Q: How does a nanobody grip a site made mostly of β-strands, where backbone groups that need hydrogen bonds lie among greasy, aromatic and acidic side chains? The target is a DUF4926 domain-containing protein from Gemmataceae.

Target sequence: MHTLVAHTKFTFGDRVRFDSEVQKCNGTGEILAITVEVDGSINYLISVPDTEYLYAGILEEEIALLEKDE

Starting nanobody: QVQLVESGGGVVQTGDSLMLSCTVSGHISSNNMMGWFRQTPRKQREFVAAILQLYNLAIYGNSVKGRFTVSRDNAKNMVYLRMNSLKPEDTAVYFCAVWLNIYEIPLSDKGVSYWGQGTQVTVSS

Predicted complex (target, then binder):
């Protein structure tokens, strides 16, 4: 058994907005999963309930936390 | 290319359990999402459940949450749907589904790349 410790800007359940130039997608949704890649980089799976889409591989710099009451 | 064959459908009583299986042939990644839809003759296909193996994450439609469980056996190239506490409203043809896009994943039937032939589940009162 191994333990991984990662420092992430966002966590499960955070309500966020994202805009990815690389993947040509944007929206608002909820962090559903976090992936740490072999090079240590972090990306996110985001659920967008309004359109019922999942977006994988969204980078931390492409995401901002939604303010309370947004 | 990729073929999906469902099995395990049948006629059961309200309150019964049933397990559907889907055998996958052809080449798909363990990272592809797989799941289940269902359809009655007068309605569009309704999302039931899917599993994202990469994240060990299962997603359920609201009408089946808490009663149905989706699982996947990559070694056997199979996906399963365990249906508990069945109701007459669960009567439908159940279809196995595979999504090839791993980055942008619509949960609607429009996102599905491969479908099975369907298996009938009938729940009697």
């Amino acid at each position: 058994m191994h333990t991984l410790v990662a420092h992430t800007k966002f966590t499960f359940g955070d309500r966020v907005r994202f805009d990815s130039e690389v993947q040509k997608c944007n929206g608002t949704g909820e962090i559903l999963a976090i992936t740490v890649e072999v090079d240590g980089s972090i990306n996110y799976l985001i659920s967008v309930p309004d359109t019922e889409y999942l977006y994988a591989g969204i980078l931390e710099e492409e995401i901002a936390l939604l303010e309370k009451d947004e | 290319q990729v073929q999906l064959v469902e099995s395990g459908g049948g006629v059961v009583q309200t309150g019964d359990s049933l397990m559907l299986s889907c055998t996958v042939s052809g080449h798909i990644s363990s990272n592809n999402m797989m799941g289940w839809f269902r359809q009655t003759p007068r309605k569009q296909r309704e999302f039931v459940a899917a599993i994202l193996q990469l994240y060990n994450l299962a997603i359920y439609g609201n009408s089946v949450k808490g009663r149905f469980t989706v699982s996947r056996d990559n070694a056997k190239n199979m996906v399963y749907l365990r249906m508990n506490s069945l109701k007459p409203e669960d009567t439908a043809v159940y279809f196995c589904a595979v999504w090839l896009n791993i980055y942008e994943i619509p949960l609607s039937d429009k996102g599905v790349s491969y479908w099975g032939q369907g298996t009938q589940v009938t729940v009697s009162s």

A: All structures and binding effects here are computed, not measured. Numbering runs sequentially along each chain, without an antibody scheme.

Initially, CDR3 pairs with a target strand: binder Tyr103, Ile105 and Leu107 make backbone hydrogen bonds to target Ala56, Leu54 and Glu52, respectively. In CDR2, binder Tyr55 rests on target Ala33 and Leu45, and binder Leu57 on target Leu32. Each variant edits the parent, the best design so far.

Q: What do Y103P and P106R do in CDR3?

A: The variant comes out far behind in the prediction, with no reliable pose. Binder Tyr103 bonded to target Ala56, and binder Pro106 lay against target Tyr53. Proline lacks a backbone NH, so it may disrupt strand pairing at 103.

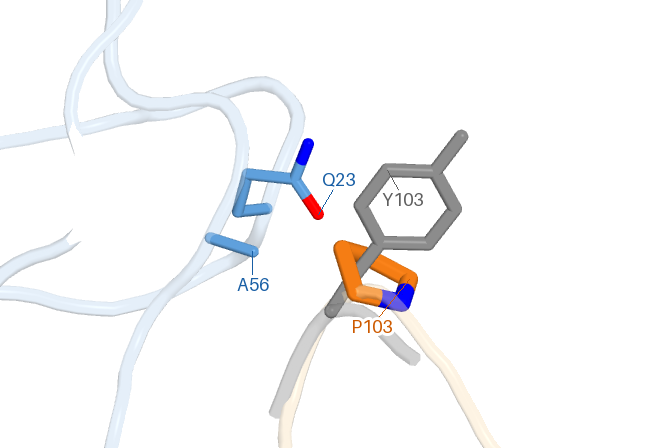
Y103P near target Gln23 and Ala56, with the old side chain gray, the new one orange and target residues blue. Here and below, any dashes link polar atoms that lie close in one sampled model; the description keeps to bonds found in a majority of the models.

Q: And Y55G with Y103M?

A: Predicted binding is far worse, and the complex cannot be placed confidently. Glycine leaves no side chain to cover target Ala33 and Leu45, while methionine replaces the ring beside target Ala56. Either loss could matter.

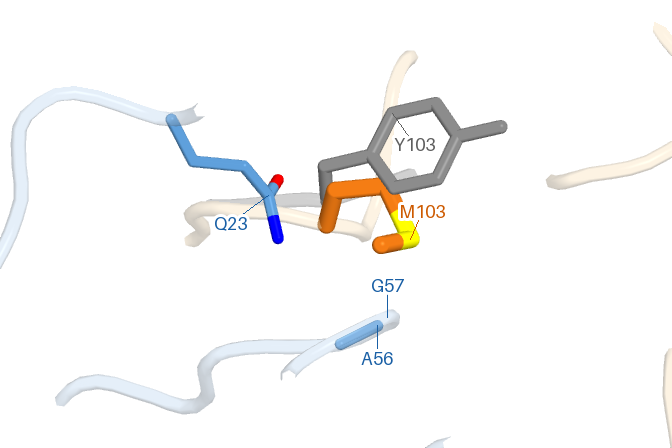
Y103M overlaid on the parent's pose, with target Gln23, Ala56 and Gly57.

Q: What about L57W and I59W in CDR2?

A: This pair falls far behind in the prediction. Binder Leu57 sat on target Leu32, and binder Ile59 grazed target Leu54. Two tryptophans may be too bulky here, but no dependable pose shows it.

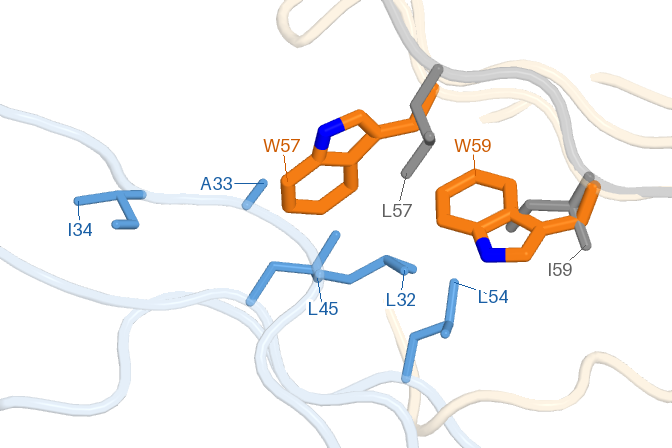
L57W and I59W overlaid on the parent's pose, near target Leu32, Leu45 and Leu54.

Q: How do I102W and P106S fare?

A: The variant is predicted to bind worse. Binder Trp102 only brushes target Ala56, as isoleucine did, and binder Ser106 keeps proline's contact with target Tyr53. Binder Leu52 even gains packing on target Leu54, so the contacts leave the decline unexplained.

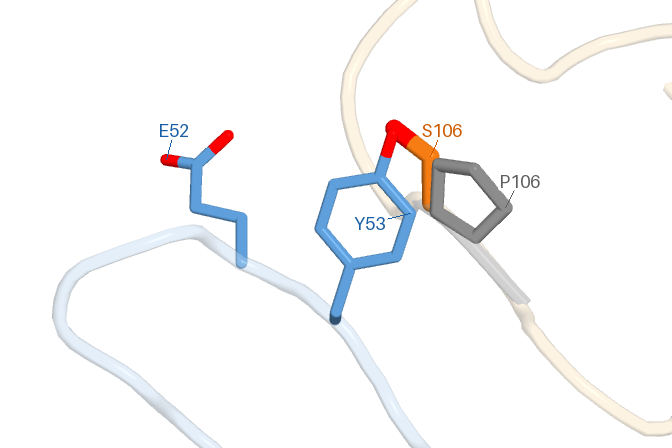
P106S beside target Glu52 and Tyr53.

Q: What does E104I do?

A: It comes out ahead in the prediction and becomes the parent. Like the glutamate, binder Ile104 lies against target Tyr53 and Tyr55, and binder Tyr103 now also reaches target Gln23. A branched hydrocarbon probably suits those rings better than a carboxylate, which is costly to shield from water.

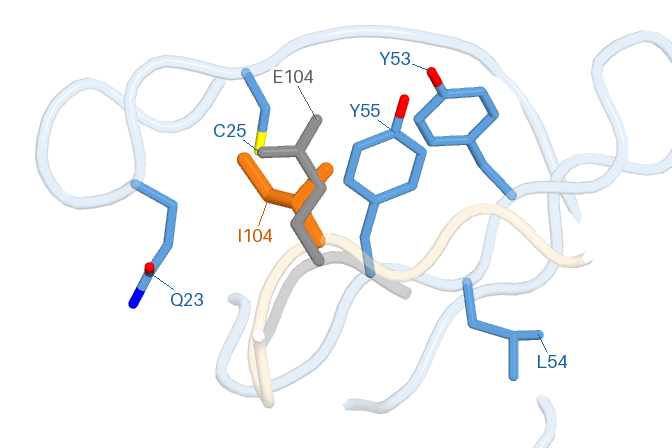
E104I with target Gln23, Tyr53 and Tyr55.

Q: What happens with Y55W and Y103G?

A: The prediction puts them far behind, without a trustworthy pose. Tryptophan may crowd target Ala33 and Leu45, where binder Tyr55 fitted. Glycine removes the ring that met target Gln23 and Ala56, and may loosen the paired backbone.

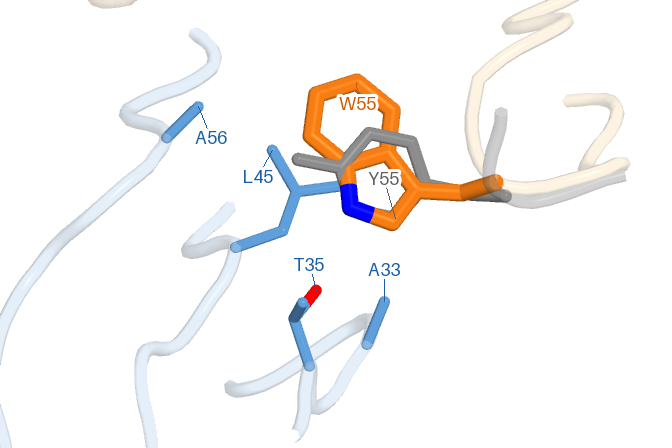
Y55W near target Ala33, Thr35 and Leu45.

Q: And Y55V with Y103M?

A: Again the variant is predicted to bind far worse, with its placement uncertain. Valine may be too short for target Ala33 and Leu45, and methionine lacks the flat face that binder Tyr103 offered target Gln23 and Ala56.

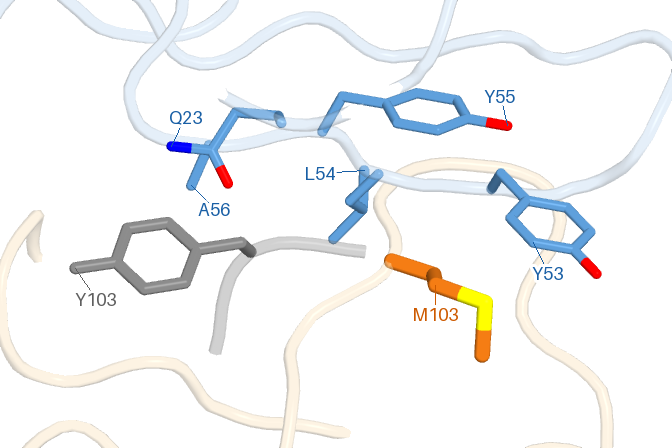
Y103M overlaid on the parent's pose, near target Gln23, Tyr55 and Ala56.

Q: What about L54R and P106R?

A: This variant is predicted to bind better, and both edits carry forward. Binder Leu54 had no lasting contact, whereas Arg54 forms a salt bridge with target Glu37. Binder Arg106 packs against target Tyr53, as proline did. The charge pair is a plausible cause, though neither edit is isolated. Arginine is evidently tolerated at 106, which casts suspicion on Pro103 in the earlier pairing.

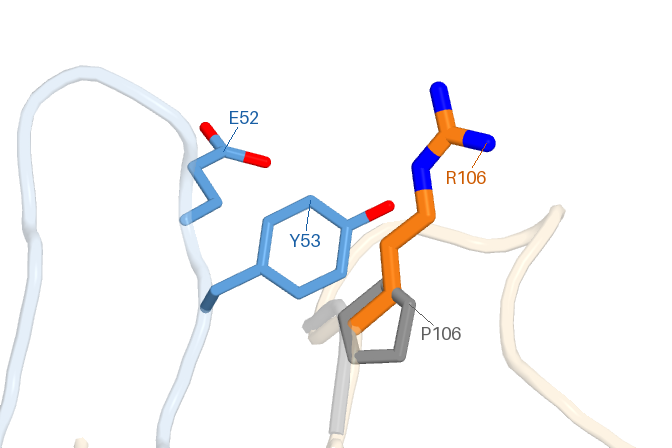
P106R beside target Glu52 and Tyr53.

Q: How do Y103H and I104F compare?

A: They land far behind in the prediction, and no convincing pose emerges. Histidine offers target Gln23 and Ala56 a smaller, more polar ring, while phenylalanine may be too large for isoleucine's place against target Tyr53 and Tyr55.

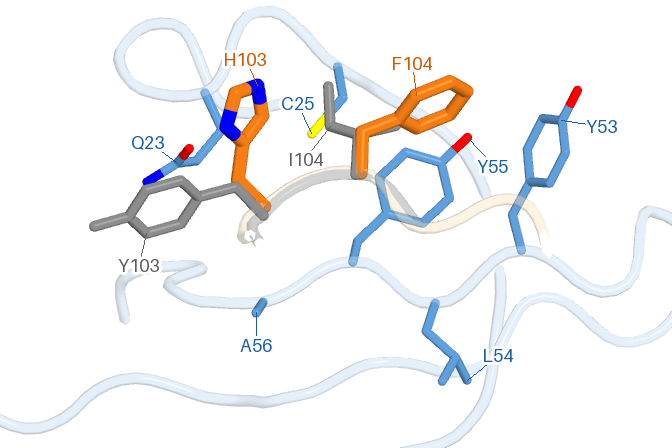
Y103H and I104F near target Gln23, Tyr53, Tyr55 and Ala56.

Q: What of N32Y in CDR1, with Y103P?

A: Binding is predicted to be far worse, with no settled pose. Binder Asn32 had no regular target contact, while binder Tyr103 supplied packing and a backbone bond to target Ala56. Proline is again the likelier cause.

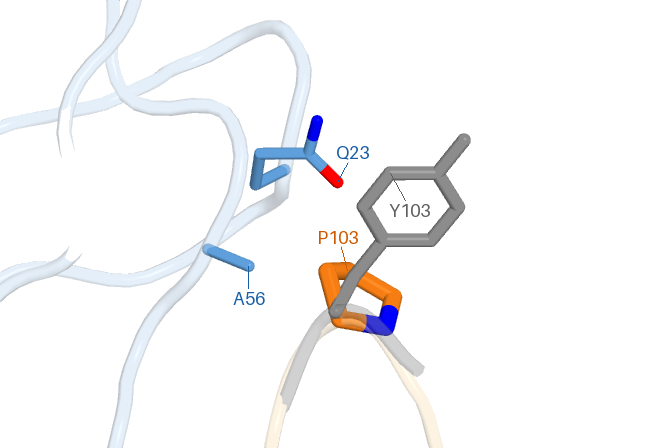
Y103P beside target Gln23 and Ala56.

Q: And M33P with R106K?

A: The pair comes out ahead in the prediction and makes the new parent. Binder Lys106 keeps the packing on target Tyr53 and adds a hydrogen bond to the backbone of target Thr51. Binder Met33 skimmed target Leu54, while Pro33 has no steady contact. The new bond may help, but so might proline's stiffening of CDR1.

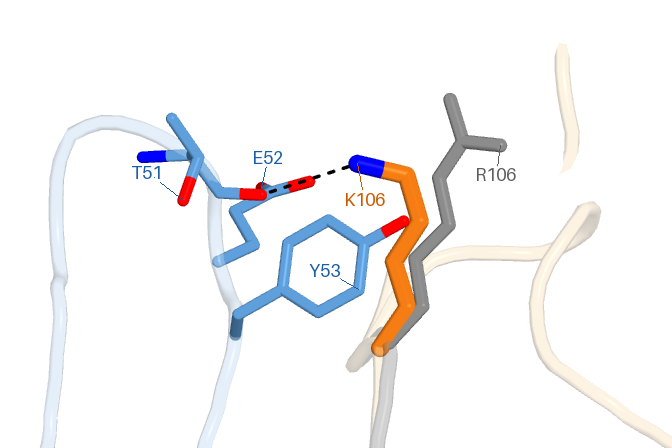
R106K with target Thr51, Glu52 and Tyr53.

Q: What do Y103K and I104P do?

A: They are predicted to bind far worse. Binder Tyr103 covered target Gln23, Ala56 and Gly57 and bonded to the Ala56 backbone, whereas Lys103 merely grazes Gln23. Binder Pro104 still meets target Tyr53 and Tyr55, but binder Ile59 loses its packing on target Leu54, and binder Lys106 its bond to target Thr51. The disturbance seems to spread along the interface.

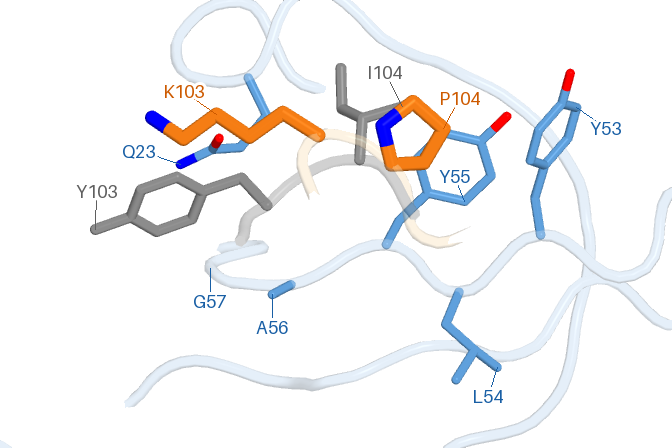
Y103K and I104P near target Gln23, Tyr53, Tyr55 and Ala56.

Q: How about I104L and I105Y?

A: The prediction leaves this variant far behind and its pose unresolved. Leucine reshapes the side chain facing target Tyr53 and Tyr55. Binder Ile105 both bonded to and packed against target Leu54, where tyrosine may not fit.

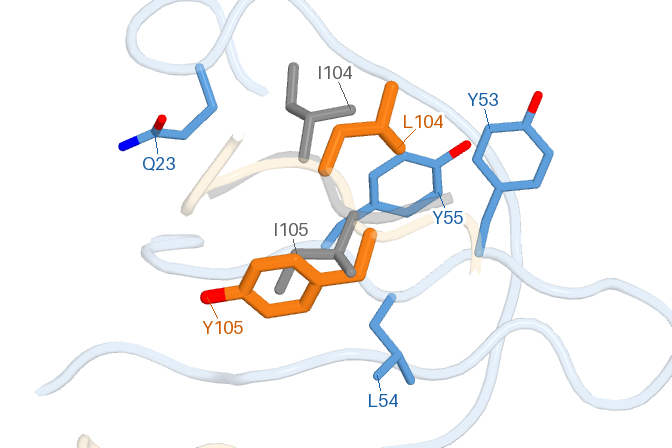
I104L and I105Y near target Tyr53, Leu54 and Tyr55.

Q: And Y55I with I104V?

A: Predicted binding is far worse. Binder Ile55 only skims target Ala33, Thr35 and Leu45, apparently lacking tyrosine's reach. Binder Val104 still meets target Tyr53 and Tyr55, but binder Ile105 stops packing on target Leu54.

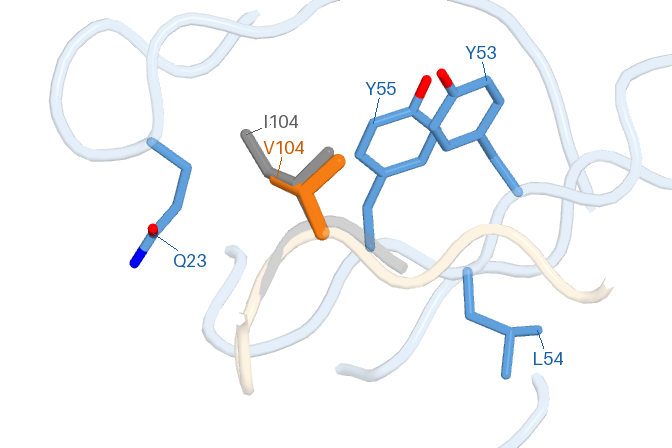
I104V with target Tyr53, Leu54 and Tyr55.

Q: What happens with N101D and I104E?

A: The variant comes out behind in the prediction. Binder residue 101 makes no steady contact as either asparagine or aspartate, and binder Glu104 still touches target Tyr53 and Tyr55. The result fits the earlier preference for isoleucine, though the added aspartate could contribute.

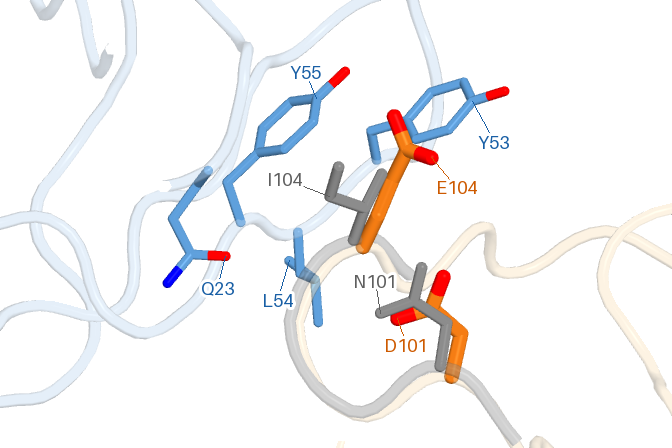
N101D and I104E, with target Gln23, Tyr53 and Tyr55.

Q: And I59L with I104L?

A: These are predicted to bind worse. Binder Ile59 packed on target Leu54, while Leu59 only brushes target Leu32 and Leu54. Binder Leu104 retains both tyrosine contacts. These swaps between isomers suggest that shape matters as well as greasiness.

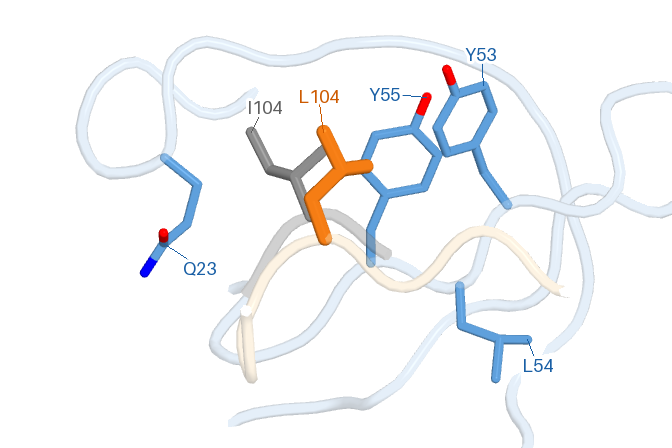
I104L with target Tyr53, Leu54 and Tyr55.

Q: Which design is best overall?

A: The one carrying M33P, L54R, E104I and P106K. It is predicted to bind far better than the start, with a confidently modelled interface.

Final nanobody: QVQLVESGGGVVQTGDSLMLSCTVSGHISSNNPMGWFRQTPRKQREFVAAILQRYNLAIYGNSVKGRFTVSRDNAKNMVYLRMNSLKPEDTAVYFCAVWLNIYIIKLSDKGVSYWGQGTQVTVSS

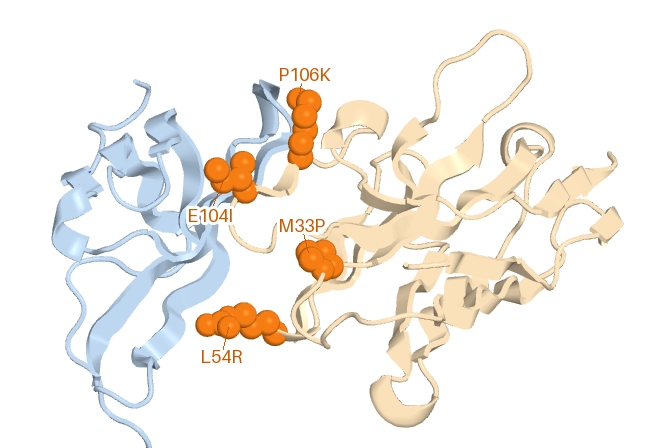
The final complex, with the target pale blue, the binder pale orange and changed side chains as orange spheres.

Q: What does this target want from a binder?

A: The predictions favor a CDR3 whose residues 103, 105 and 107 pair with the backbone of target Ala56, Leu54 and Glu52. Along it, they favor tyrosine at 103, isoleucine at 104 against the target's two tyrosines, isoleucine at 105, and lysine at 106 reaching target Thr51. In CDR2, they favor arginine at 54 for target Glu37, tyrosine at 55 over target Ala33 and Leu45, and aliphatic side chains at 52, 57 and 59 against target Leu32 and Leu54.

They argue against glutamate at binder 104 and, less firmly because those edits came in pairs, against replacing binder Tyr55 or Tyr103, putting proline at 103 or 104, or adding large rings at 57, 59, 104 or 105.